User: How does an antibody grip a site that mixes greasy side chains with acids, spread over a helix and a nearby loop? The target is dynein light chain roadblock from Trypanosoma, and the binder is an Fv.

Target: MTSERVESVLELITYTKGVAGAVVCNRNGEPIRDSFQDLDRNRAVAYSNMAADLARDAALLFSADESLDAVRVRSLNNEIIIKCHEEFLLVVIQELTK

Starting Fv: VH: QVQLQQSAAELARPGASVKMSCKASGYTNTVLVIHWIKQRPGQGLEWIGYIVIQTGASEYNQKFRDKTTLTADKSSSTAYMQLSSLTSEDSAVYYCAREKFPHRSFDYWGQGTLVTVSA VL: QAVVTQESALTTSPGETVTLTCRSSTGAVTTSYWVNWVQEKPDHLFTGLIGGTSHRIPGVPARFSGSLIGDKAALTITGAQTEDEAIYFCALGINHRWVFGGGTKLTVL

Predicted complex (target, then binder):
């Protein structure tokens, strides 16, 4: 996957209704690209680390021949979606509408 | 170099509608986010809304939701804004501006379209 | 809806450092806001200066910088030049919606 393809995906996701931010990271929790501004870059690192840990642990809930597709974590006002794709994770932070 | 070319000035009567355009050229991005901004004579700027040309996704300032309709033509890289039920309050210059990912910068602006509403 | 407030006018001299501010009626301008700074020169010539609160748009002179200072967004011109005489608008973005400030007329004498 080229860096231009990742940039294009993040741009499209950013302009999806309700999306507050997005990060692409590897399975080790290292961020590759994100939608956060420079002064808020620590959020990309935090989400990447957390997403890698959650995806690794959630995969243990399923048999070895079933690949984890996604993890959804919902709070009162937000949802975090971790989409698993090959060696990458796409993390989407979404505000819930009432 | 990115350029935003806006359509010519409009003269209209109260109660009519006008539709203006903003054509983008010289860009290489796969996503083109076009904002619309109103400036009345001697006054500041009001944000109207935006549209993503490739997807039609849009967002409006609540103040303008019943006044404006944003559309786009992906094949011509053109955004459109229609103003309905015109009043003298709608007399202004209307700008389009591109928002660039990832910093969401309003980096390029059109030259503006003057709308004059007179009885 | 938030009201975004800027100084109506500021005067400076060539070579001086001047800071323009941008305040929100709803509270502090935090890192959850996206901040744009835009310059309007005569004949309605609009040029983007800063996006993402502190990111200088390519081609913009290095004397322009953006930051958060206290509860406000700020545009600092370090070593103002006579050509910097213009109207400067900030725009605050949150939840995909934007509000412009009233603009600051900067005079360079």

Reply: It has to cover the nonpolar surfaces without stranding polar groups. All structures and binding outcomes here are computed predictions, not assay measurements. HC and LC mark the binder's heavy and light chains, numbered sequentially along each.

On the target's helix, HC V31 rests against E11 and L12, while HC V33, Y50, V52 and E99 surround Y15. HC F101 spans target E7, L10, E11, T14 and S35. The light chain holds the target's F36 to D40 loop. Each mutant is compared with the parent, the best design so far.

User: Should HC T55I + HC E99W be considered a gain-of-binding mutant?

Reply: No, it is predicted to lose binding heavily. In the parent, HC E99 in CDR-H3 hydrogen-bonds to target Y15, and HC T55 in CDR-H2 grazes target L12. The mutant has no reliable bound structure. Tryptophan may crowd Y15, but neither substitution is isolated.

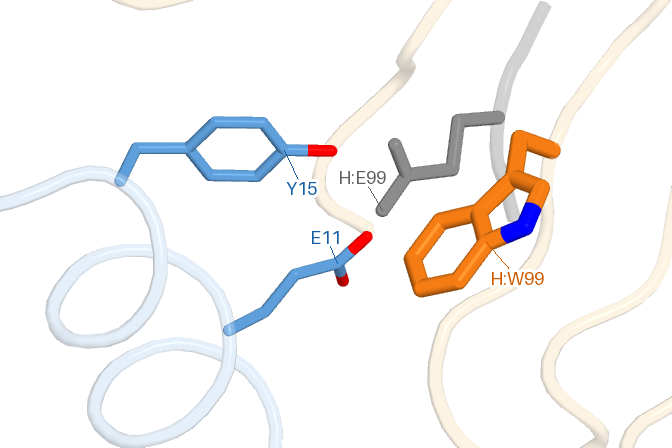
HC E99W is shown near target E11 and Y15, with the old side chain gray, the new one orange and target residues blue. Dashes in these pictures mark polar contacts in a single prediction; the text counts only contacts that most of the models share.

User: Does HC V33I weaken or strengthen binding?

Reply: It weakens predicted binding. Both valine and isoleucine at this CDR-H1 position lie against target Y15, so the contacts don't explain the loss. There may be little room for an extra carbon.

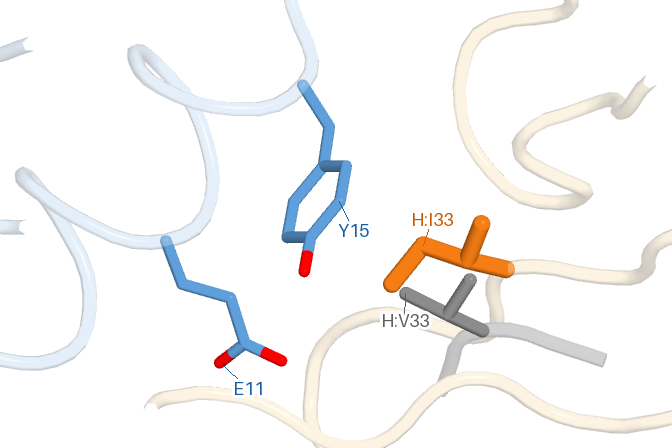
HC V33I is shown with target E11 and Y15.

User: Is HC V33R likely to make the binder stickier?

Reply: No, it is expected to be far less sticky. Valine's contact with target Y15 gives way to a complex that cannot be placed with confidence. A long, charged side chain probably fits poorly beside that ring, even with acidic target E11 nearby.

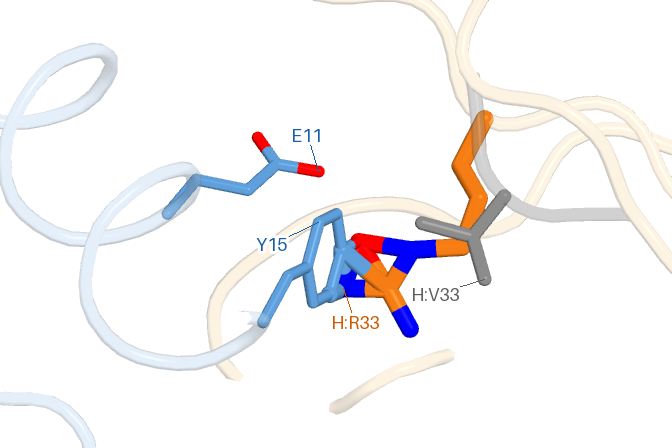
HC V33R is shown with target E11 and Y15.

User: Does HC F101E + LC G52F favour or disfavour binding?

Reply: It strongly disfavours modelled binding, and no dependable pose emerges. HC F101, in CDR-H3, trades its broad packing for a carboxylate that target E7 and E11 could repel. LC G52 in CDR-L2 only brushes target Q37, where a phenyl ring might clash. Either could be responsible.

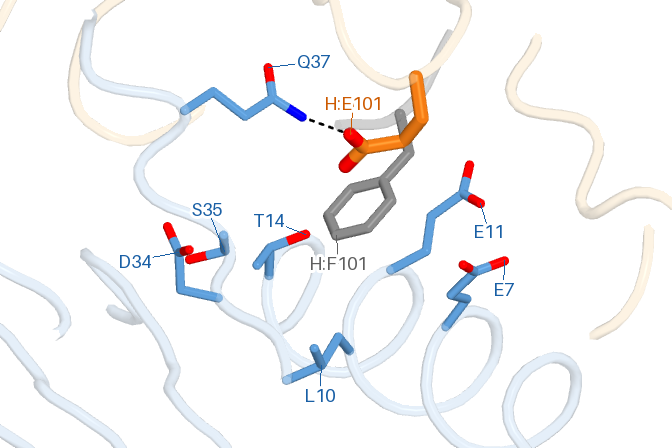
HC F101E is shown among target E7, L10, E11, T14, D34, S35 and Q37.

User: What is the net effect of altering the parent to HC Y50F + HC F101I?

Reply: A large net loss in predicted binding, with the bound geometry uncertain. HC Y50 in CDR-H2 keeps the ring that meets target Y15 in the parent but drops its hydroxyl. HC F101 swaps a flat ring for a smaller, branched group. That looks more disruptive, though the pair cannot establish it.

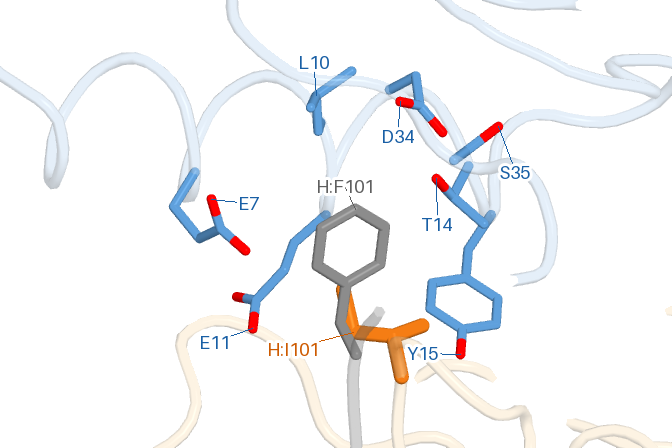
HC F101I is shown with target E7, L10, E11, T14, Y15, D34 and S35.

User: Does HC A57V + LC S54I count as a gain-of-binding mutant?

Reply: Yes, it gains predicted binding and becomes the parent. HC A57 in CDR-H2 hardly reaches target Y15, whereas valine packs against target K17. LC S54 in CDR-L2 skims target L39, whereas isoleucine settles onto it. Elsewhere, LC H55 gains a hydrogen bond to target D38, and HC V52 leaves target Y15. Larger nonpolar groups plausibly fill gaps at the rim, but their separate contributions are unknown.

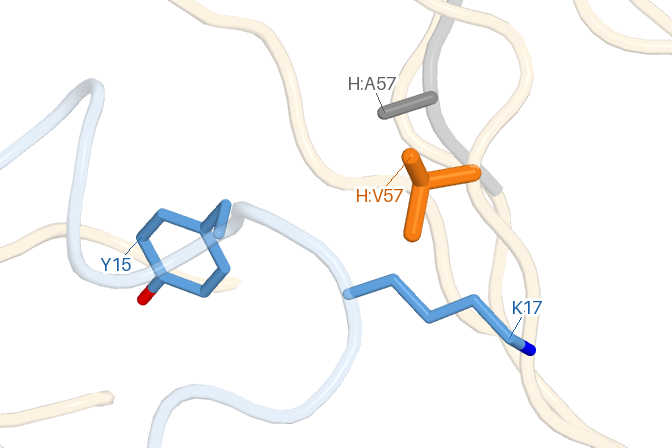
HC A57V is shown with target Y15 and K17.

User: Is binding weakened or strengthened by HC E99L?

Reply: It is predicted to strengthen, so this substitution joins the previous pair in the parent. Glutamate's hydrogen bond and packing with target Y15 go, and leucine only grazes target E11 and Y15. HC Y50 and V52 now pack against that tyrosine, and HC V31 exchanges it for target S8. HC V57 loses target K17, and HC F101 loses target T14.

Leucine makes little contact itself, so the benefit may come from removing a partly buried charge near target E11. A hydrogen bond need not repay the cost of stripping water from a carboxylate.

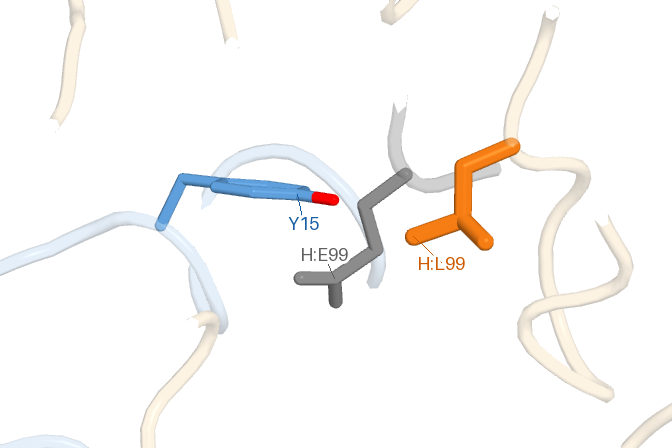
HC E99L is shown beside target Y15.

User: Would HC F101L make the binder stickier?

Reply: No, it is expected to be much less sticky. Phenylalanine covers target E7, L10, E11 and S35, while leucine retains only E11. A hydrogen bond gained between LC H55 and target D38 does not compensate. Hydrophobicity alone seems insufficient without the ring's reach and flat face.

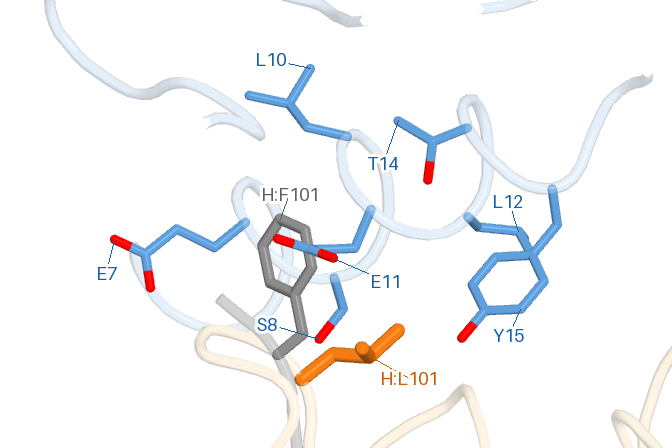
HC F101L is shown along the target helix, including E7, L10, E11 and T14.

User: Comment on whether LC T31N + LC T53Q favours or disfavours binding.

Reply: It disfavours computed binding. At LC 31 in CDR-L1, asparagine keeps the backbone hydrogen bond to target Q37 but loses threonine's packing against L39 and D40. At LC 53 in CDR-L2, glutamine touches target Q37 and L39 but lacks threonine's hydrogen bond to Q37. Although HC H103 gains a bond to target D38, the compact threonines appear to suit this loop better.

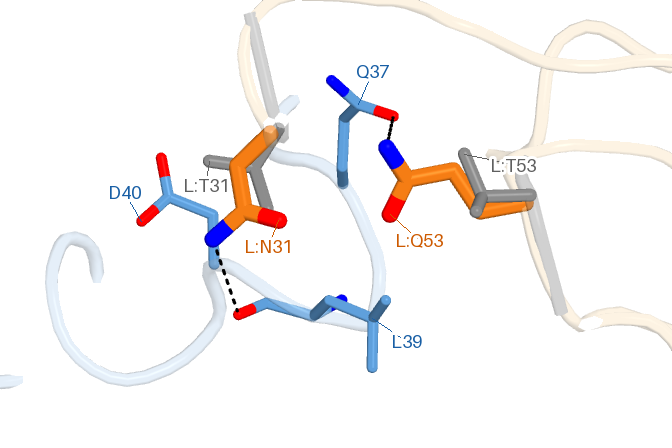
LC T31N + LC T53Q is shown with target Q37, L39 and D40.

User: What net effect does LC T31Y + LC Y33D have?

Reply: A large predicted loss of binding. Tyrosine at LC 31 still meets target L39 but loses D40, and both CDR-L1 positions lose their backbone hydrogen bonds to target Q37. LC D33 makes no lasting contact, and LC T53 releases target Q37 and L39. New bonds from LC S32 to target Q37 and LC H55 to target D38 don't rescue it. Added bulk, or added charge near an acidic loop, may be the cause.

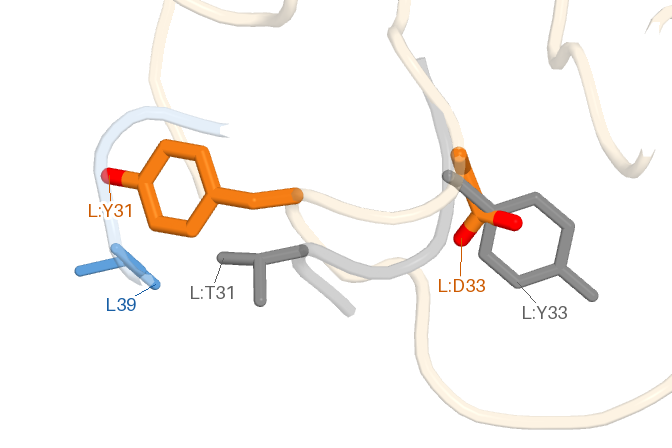
LC T31Y + LC Y33D is shown near target L39, with the old binder overlaid on the new pose.

User: Should HC V31G + LC W34T be considered a gain-of-binding mutant?

Reply: No, modelled binding falls sharply. HC V31 in CDR-H1 covers target S8, E11 and L12, while glycine offers only a backbone hydrogen bond to E11. LC W34 in CDR-L1 lies against target F36 and Q37, while threonine hydrogen-bonds to Q37. LC T31 and Y33 lose their bonds to that glutamine, though HC H103 and R104 gain bonds to the target loop. The new polar contacts seem a poor exchange for the lost packing.

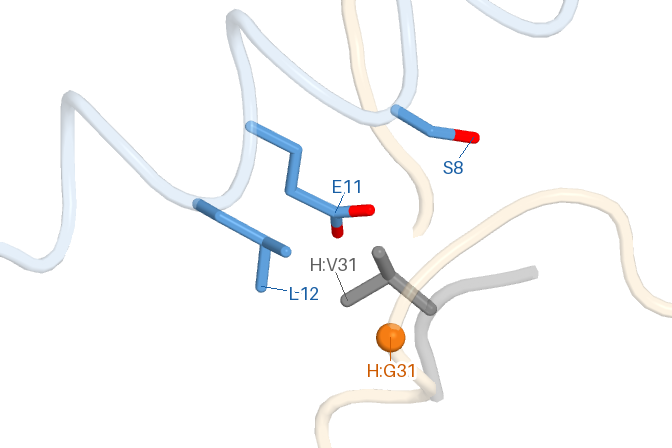
HC V31G is shown with target S8, E11 and L12.

User: Does HC V33S + LC H96Y weaken or strengthen binding?

Reply: Neither; predicted binding is about steady, and the parent stays. Serine keeps valine's contact with target Y15 and adds a hydrogen bond to it. In CDR-L3, tyrosine packs against target T14 and Y15 as histidine does, and a bond to T14 replaces histidine's bond to that residue's backbone. LC T31 also gains a bond to target D40. Both substitutions may be tolerated, or their effects may cancel.

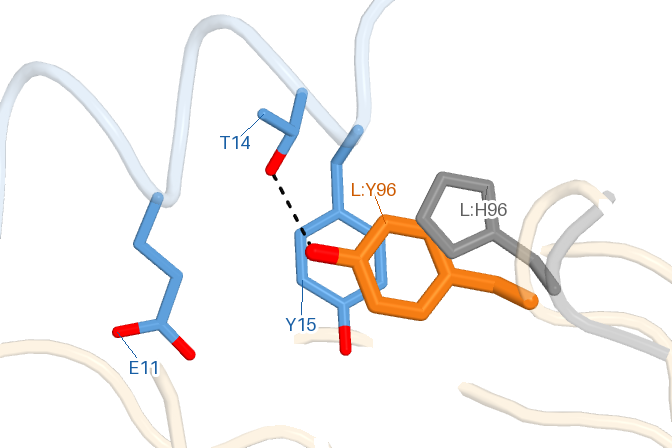
LC H96Y is shown with target E11, T14 and Y15.

User: Is HC P102E + HC H103Y likely to make the binder stickier?

Reply: No, it is predicted to be less sticky. Before and after, these CDR-H3 positions only skim the target, HC 102 near E7 and HC 103 near D38. Elsewhere, LC T31, I54 and framework L68 lose packing against target D40, D38 and L39 respectively, despite new hydrogen bonds to that loop. Losing proline's rigidity or placing an acid near target E7 could contribute.

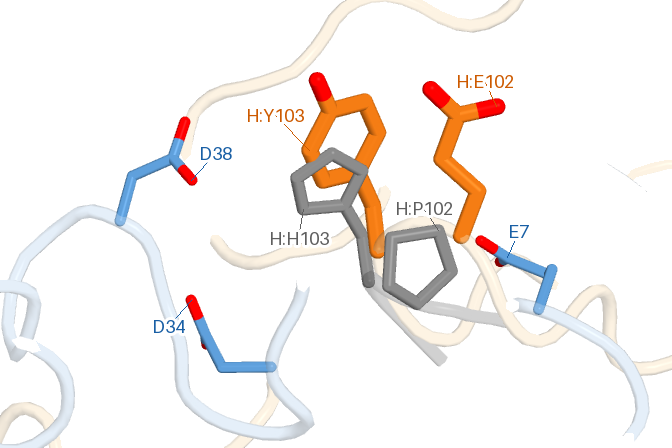
HC P102E + HC H103Y is shown with target E7, D34 and D38.

User: Does HC F101S favour or disfavour binding?

Reply: It greatly disfavours predicted binding. Serine touches and hydrogen-bonds to target E11 but gives up the ring's contacts with E7, L10 and S35. Additional hydrogen bonds from LC H55 and H96 do not make up for it. As with leucine, a smaller side chain apparently cannot bridge helix and loop.

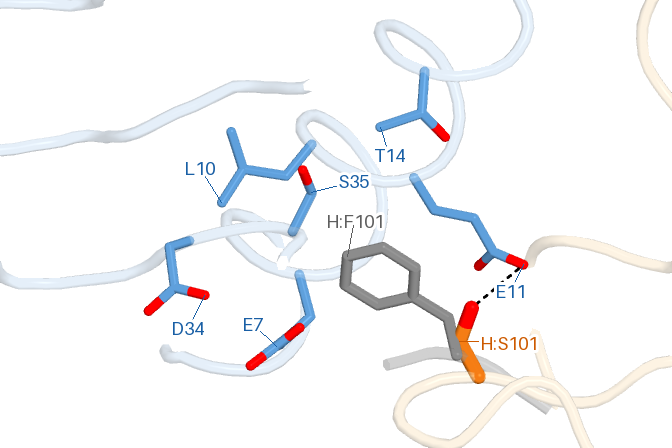
HC F101S is shown among target E7, L10, E11, T14, D34 and S35.

User: What is the net effect when the parent takes HC Y50E + LC Y33W?

Reply: A large net loss in computed binding. HC 50 still contacts target Y15, and LC 33 keeps its backbone bond to target Q37. LC I54 loses packing with target D38, and LC H96 with target T14. These modest changes hardly explain so large a drop. Burying an acid beside Y15 may be costly, as HC E99L suggests, but the tryptophan could also matter.

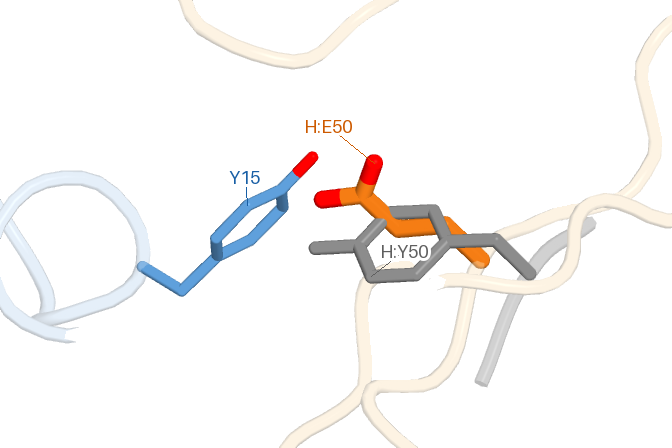
HC Y50E is shown beside target Y15.

User: Which design is best overall?

Reply: The one carrying HC A57V + HC E99L + LC S54I. It is predicted to bind far better than the starting Fv, with a confidently modelled interface.

Its sequence: VH: QVQLQQSAAELARPGASVKMSCKASGYTNTVLVIHWIKQRPGQGLEWIGYIVIQTGVSEYNQKFRDKTTLTADKSSSTAYMQLSSLTSEDSAVYYCARLKFPHRSFDYWGQGTLVTVSA VL: QAVVTQESALTTSPGETVTLTCRSSTGAVTTSYWVNWVQEKPDHLFTGLIGGTIHRIPGVPARFSGSLIGDKAALTITGAQTEDEAIYFCALGINHRWVFGGGTKLTVL

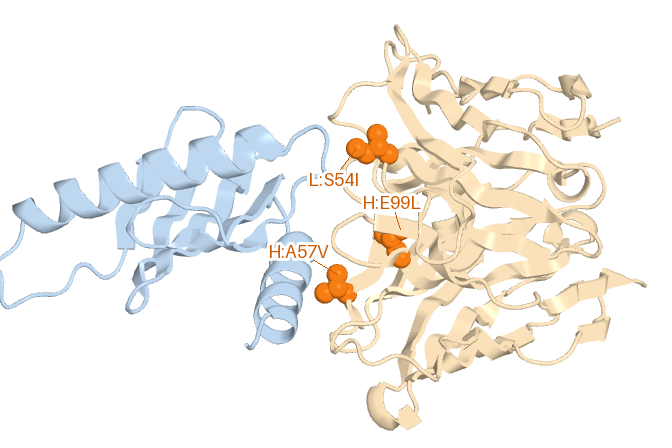
The whole final complex is shown with the target pale blue, the binder pale orange and side chains that differ from the start as orange spheres.

User: What does this target want from a binder?

Reply: The predictions favour phenylalanine at HC 101, bridging the target's helix and S35. Around target Y15 they favour uncharged neighbours: compact valine at HC 33, leucine over glutamate at HC 99, and probably tyrosine at HC 50.

Evidence elsewhere comes from paired substitutions and is less certain. It supports keeping HC V31 on the helix, with LC T31, Y33, W34 and T53 supplying packing and hydrogen bonds around target Q37 and L39. It also supports branched nonpolar side chains at LC 54 and HC 57, although only LC I54 retains clear contact in the final complex.

The predictions discourage shrinking HC 101, enlarging HC 33, adding acids near this acidic surface, and trading well-fitted packing for extra hydrogen bonds.